Side-chain swaps in a minibinder against an IclR-like helix-turn-helix protein

This site asks a binder to cover exposed aliphatic side chains while accommodating the arginines, glutamines, serines and backbone groups around them. Burying hydrocarbon generally pays, but a polar group stripped of water needs a new partner. The target was an IclR-like helix-turn-helix domain-containing protein from Pseudomonadota, and the binder was an 84-residue minibinder that met it mainly through helices 3 and 4.

Target sequence: MRAVARGDRQPGALPAAPLLAALSREALDLLGVILRDRPTSVSELVALSGRAQPNVSRSLQSLAGHGLVRLVRQGREIRPQAMVSVLRVDLATGTYEVTPAPDAAA

Starting binder: MPASFRKNPELLASFLAFKREVEEMEGMSIEERRRRLGELLILQDELAKISSELDKNPEYEEALRMINRVFSRASAIIEAIQAQ

Here is the predicted structure of the unmutated complex.
Amino acid sequence: MRAVARGDRQPGALPAAPLLAALSREALDLLGVILRDRPTSVSELVALSGRAQPNVSRSLQSLAGHGLVRLVRQGREIRPQAMVSVLRVDLATGTYEVTPAPDAAA
Amino acid sequence: MPASFRKNPELLASFLAFKREVEEMEGMSIEERRRRLGELLILQDELAKISSELDKNPEYEEALRMINRVFSRASAIIEAIQAQ
């Protein structure tokens, strides 16, 4: 599951339904904030999103569990790192592919 | 226990809650840890915010060393979850 977002191009197609069922508008909006604003901590992400901290942390759990975000230690803080910039869903086959985020690998 | 914890009950409560969560997660499988990650992040962020204002206060040096060791343990948990 997590491997799909590590910045490697996925060989072949992946089933879209489990990913789509797990992604809410709120999770996608949060991923957008991470991609655009590049927060350096969970606290900064909370401030940028305007959401309550527990809501952000649970969304990060979901995003990390699907490999869309990696959580990187920076001192006492955790920086959310976007792994994916584009999801392409092929509805005819029920599959998806990902494009790595600029941040995902050095 | 460092004496400075007695002077700062909010810091102590946050530290103990975070330390308890880390200790529990260390005894769990990777799958169980994944389901607890959100709670770990909540507690970690709370303690980070409280402790960040104390980095310049020598009275808290020993407490901060204890806190930092638990942050390192939490980081190891997070890395293990993500290495899959």

Nothing here was measured; the structures and the outcomes alike came from a computational model. Each round made one swap in the parent, meaning the best design up to that point, and was judged against it.

1. With Q82→W, predicted binding suffered badly. In the parent, Q82 on helix 4 lay against target R70 and L71, hydrogen-bonded to the L71 backbone, and made a backbone hydrogen bond to target R2. The variant could not be placed reliably on the target. Tryptophan is much larger and lacks glutamine's amide, so it probably could not serve the same strand backbone.

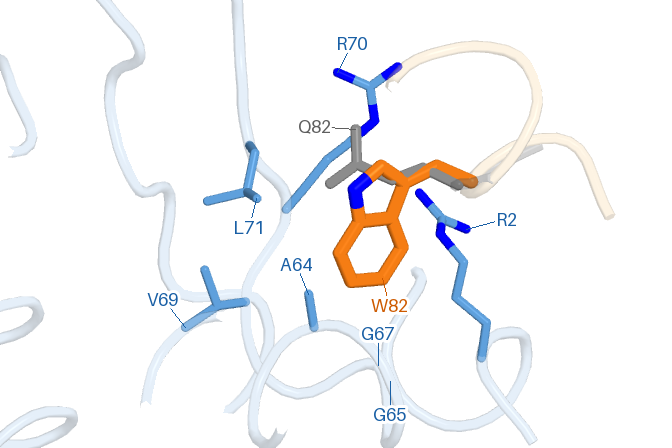
Q82→W laid onto the parent's pose near target R2, R70 and L71, with the old side chain in gray, the new one in orange and target residues in blue. Here and below, any dashes link polar atoms that lie close in one sampled model; a bond that most other predictions lack is treated as absent in the text.

2. Per the model, I42→W probably lowered affinity. I42 on helix 3 rested on target Q53, P54 and S57. Tryptophan kept Q53 and P54 but lost S57, and binder Q44 lost its hydrogen bond to the target R76 backbone. The indole may have been too bulky to sit well against this target helix.

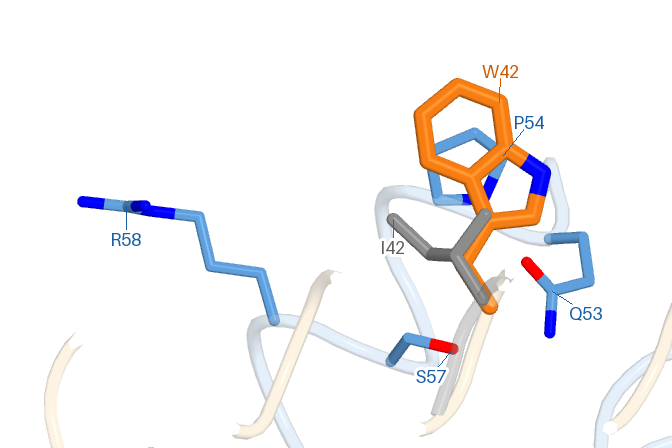
I42→W beside target Q53, P54, S57 and R58.

3. When Q44→R was applied, computed binding went down sharply. Q44 on helix 3 had touched target I78 and hydrogen-bonded to the R76 backbone, whereas the arginine variant gave no dependable complex. A longer, positively charged side chain was plausibly unwelcome beside a target arginine.

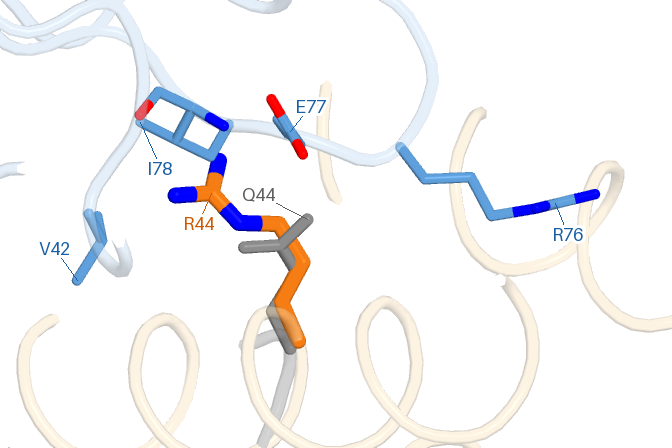
Q44→R overlaid on the parent's pose, with target V42, R76, E77 and I78.

4. Swapping in Q82→V left a much weaker predicted binder. No trustworthy binding arrangement emerged. Valine is short and its side chain cannot hydrogen-bond, so it could not replace glutamine's link to the target L71 backbone. Together with round 1, this suggested that the amide mattered more than size alone.

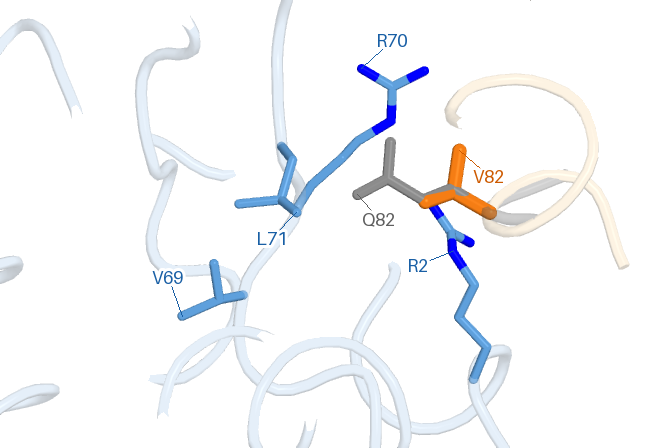
Q82→V laid onto the parent's pose, with target R2, V69, R70 and L71.

5. Following L37→S, the binder was expected to hold the target far less tightly. L37 on helix 3 had leaned on target Q61 and L71, spanning a helix and a strand. The model could not settle the serine variant on the target, perhaps because a small hydroxyl side chain left that surface uncovered.

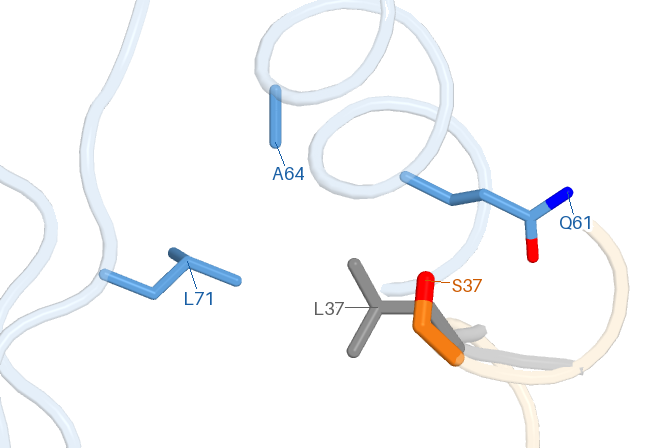
L37→S superimposed on the parent's pose, with target Q61, A64 and L71.

6. As for L41→Y, modelled binding suffered heavily. L41 on helix 3 had nestled among target L60, L71 and I78, a wholly aliphatic patch. Placement of the variant was uncertain. The likely difficulty was fitting a rigid ring and a hydroxyl into a space suited to leucine.

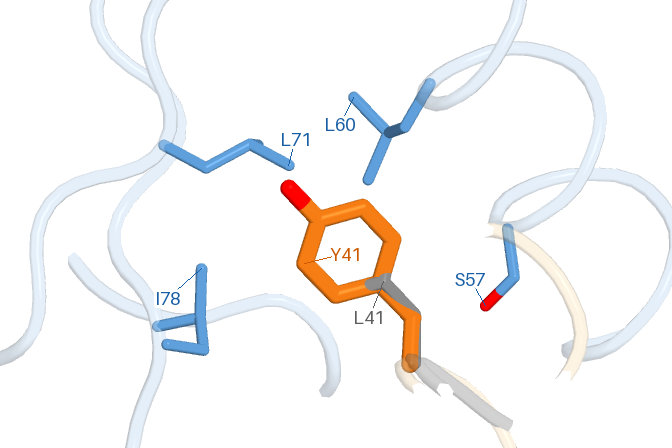
L41→Y laid onto the parent's pose, among target S57, L60, L71 and I78.

7. According to the model, S51→H probably cut affinity severely. S51 on helix 3 only grazed target R76, yet the histidine variant had no reliable docked position. That faint contact does not explain so large a loss, although the ring might have crowded the arginine.

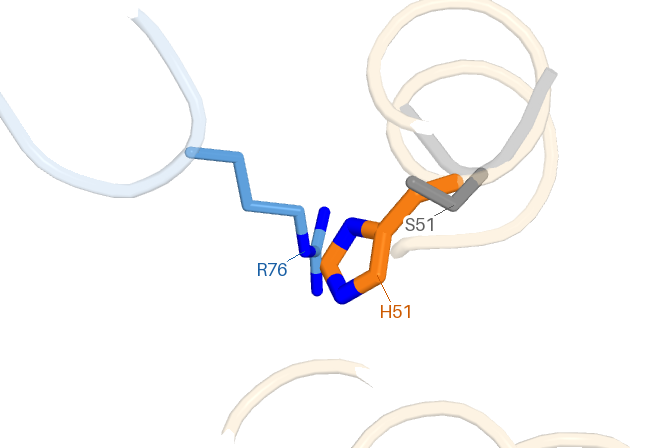
S51→H overlaid on the parent's pose beside target R76.

8. Once S72→D was applied, predicted binding went up. S72 on helix 4 had hydrogen-bonded to target R73, and aspartate turned this into a salt bridge. Pairing a carboxylate with the guanidinium apparently outweighed the accompanying loss of binder Q44's hydrogen bond to the target R76 backbone. This variant became the parent.

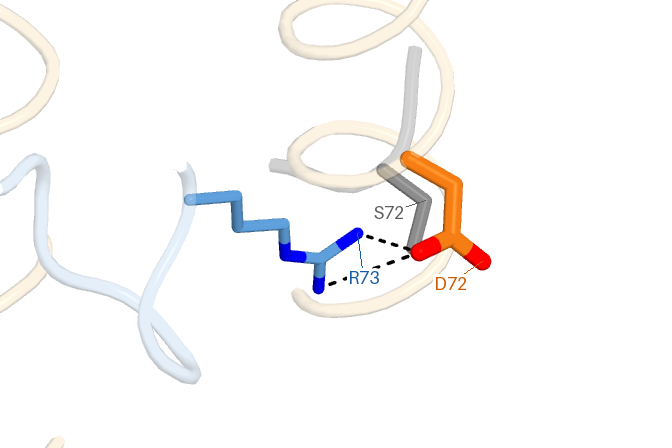
S72→D next to target R73.

9. With Q44→E swapped in, the design ended up a far weaker binder in the prediction. In this parent Q44 still touched target I78, but the glutamate variant could not be positioned with confidence. Glutamate is nearly the same shape, so the cost may have come from holding a charge against a nonpolar residue. Both charges had now fared badly here.

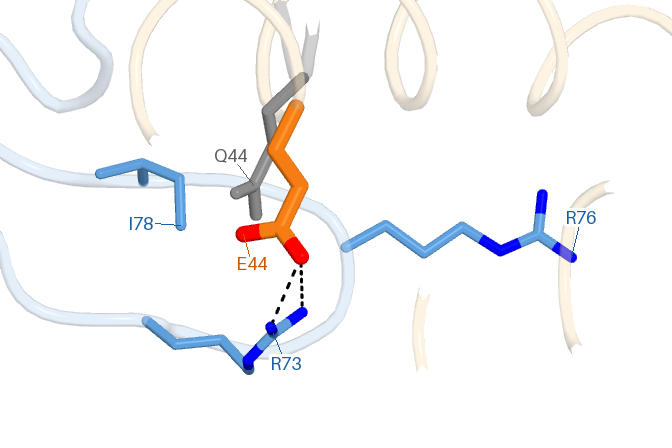
Q44→E with target R73, R76 and I78.

10. After I42→L, the binder was predicted to bind about as tightly as the parent. Leucine stayed on target Q53 and P54 and gave up S57. Tryptophan had lost S57 too, which makes bulk a likelier explanation for round 2 than that contact. The parent kept isoleucine.

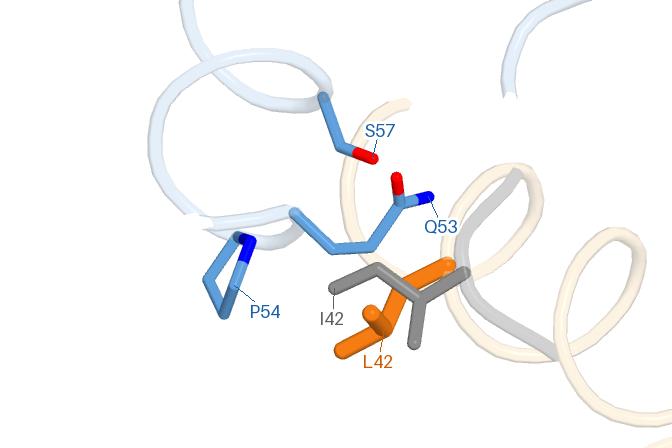
I42→L beside target Q53, P54 and S57.

11. In the case of Q82→W, now on the parent carrying D72, computed binding again suffered badly. This time the contacts could be read: tryptophan lay against target R70 and M83, but had neither glutamine's packing with target L71 nor its hydrogen bond to that backbone. The new nonpolar contact seemed a poor substitute.

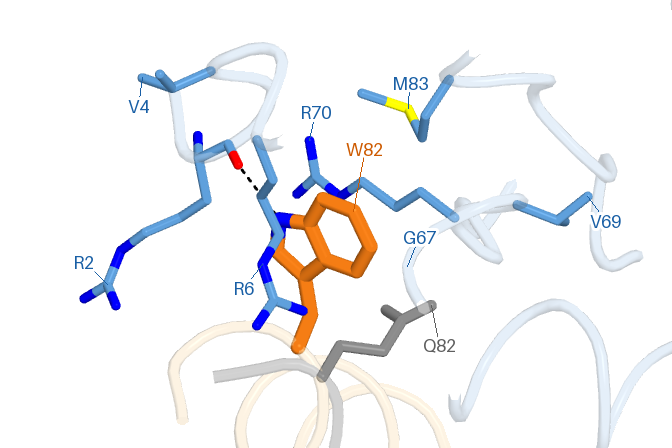
Q82→W with nearby target residues including V69, R70 and M83.

12. Per the model, G38→A probably boosted affinity. G38 on helix 3 had offered only a backbone hydrogen bond to target Q61. Alanine kept it and added packing against target S57, R58 and Q61, while binder L37 gained its own backbone hydrogen bond to Q61. The methyl group likely filled a small gap, and alanine's greater helix propensity may also have helped. The swap was carried forward with D72.

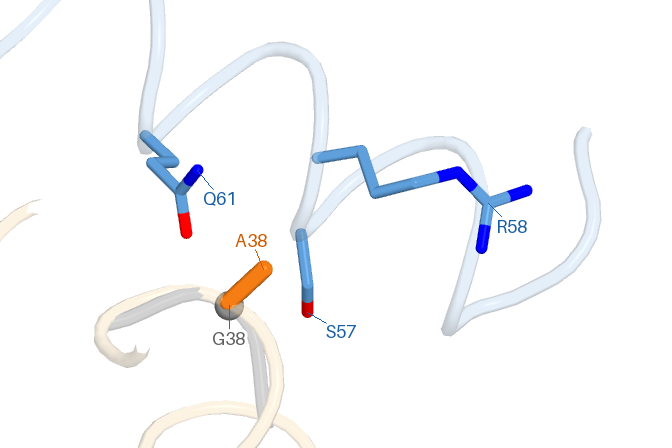
G38→A facing target S57, R58 and Q61.

13. When L64→F was applied, expected binding stayed roughly flat. L64 on helix 4 had scarcely reached target R76, whereas phenylalanine lay against it. Binder Q44 regained its hydrogen bond to the R76 backbone, but binder A48 lost contact with that arginine. These changes may have cancelled, and the swap was not kept.

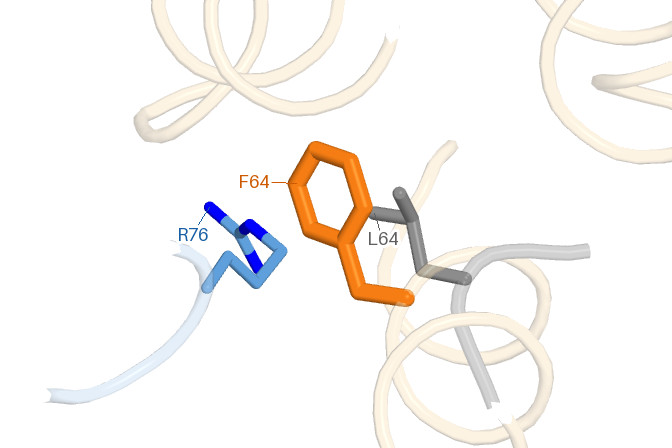
L64→F beside target R76.

14. Swapping in F71→V gave a stronger predicted binder. F71 on helix 4 had contacted target R76, and the smaller valine touched both R73 and R76. On helix 3, L41 gained contact with target S57, D45 reached target V42, and Q44 recovered its hydrogen bond to the target R76 backbone. Removing the ring may have let both helices settle closer. V71 joined A38 and D72 in the parent.

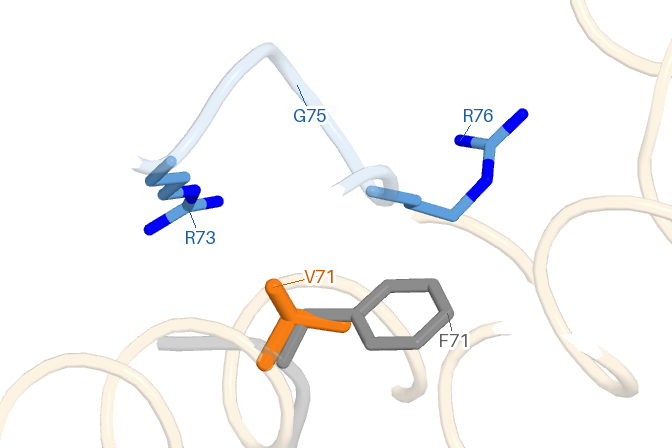
F71→V with target R73, G75 and R76.

15. Following D45→L, the binder was modelled as binding far less tightly. D45 on helix 3 had sat against target V42 and S43, hydrogen-bonding to the S43 backbone and side chain and to target Q53. Leucine's side chain can make none of those bonds. The binder moved to a different pose with L45 on target L28, suggesting that the aspartate had helped fix its position.

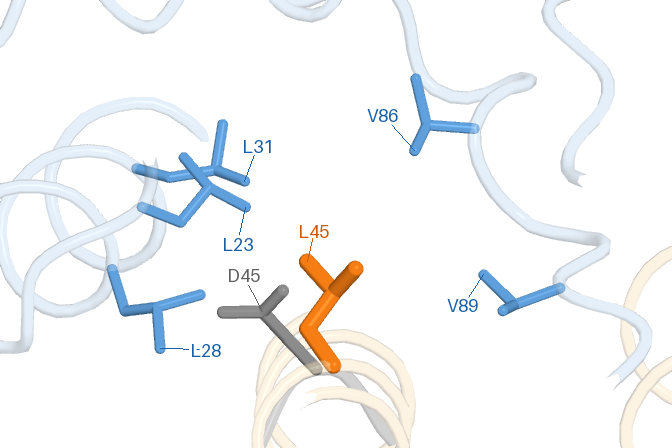
D45→L with the old binder laid onto the new pose, near target L23, L28, L31, V86 and V89.

16. With L37→F, predicted binding suffered. Phenylalanine retained leucine's packing against target Q61 and L71 and the backbone hydrogen bond to Q61, so the contacts do not account for the drop. A flat ring may simply have fitted less well, and leucine stayed.

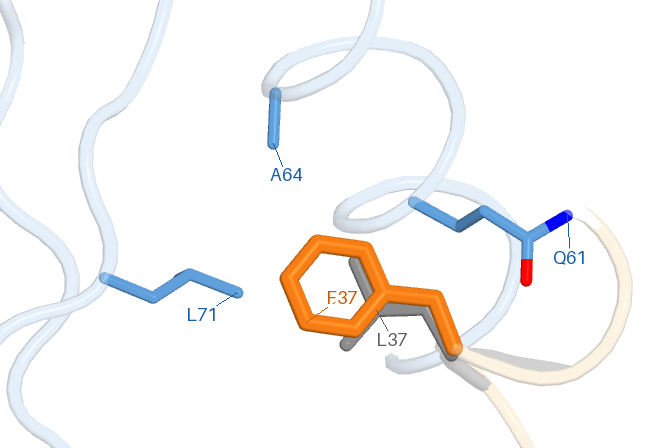
L37→F beside target Q61, A64 and L71.

The best design was the one from round 14, G38→A + F71→V + S72→D. It was predicted to bind far better than the start, and its interface was modelled with confidence.

Final binder: MPASFRKNPELLASFLAFKREVEEMEGMSIEERRRRLAELLILQDELAKISSELDKNPEYEEALRMINRVVDRASAIIEAIQAQ

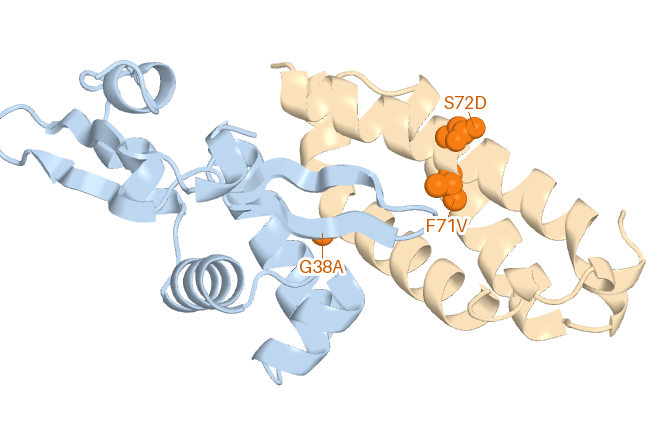
The final complex, with the target in pale blue, the binder in pale orange and the side chains from G38→A + F71→V + S72→D as orange spheres.

On binder helix 3, the predictions favored modestly sized aliphatic residues: L37 against target Q61 and L71, A38 close to the target helix, L41 in the target's L60, L71 and I78 patch, and isoleucine or leucine at 42. They also favored polar groups that could engage the target backbone, namely a neutral Q44 at target R76, D45 at target S43 and, on helix 4, Q82 at target L71.

Near the target's arginines, the model preferred a compact valine at binder position 71 and an aspartate at 72 to pair with target R73. Binder S51, D55 and N68 supplied polar partners for target R76, although D55 and N68 were never varied. The predictions argued against aromatic rings at binder positions 37, 41, 42 and 51, serine at 37, either charge at 44, and hydrophobic replacements for D45 or Q82.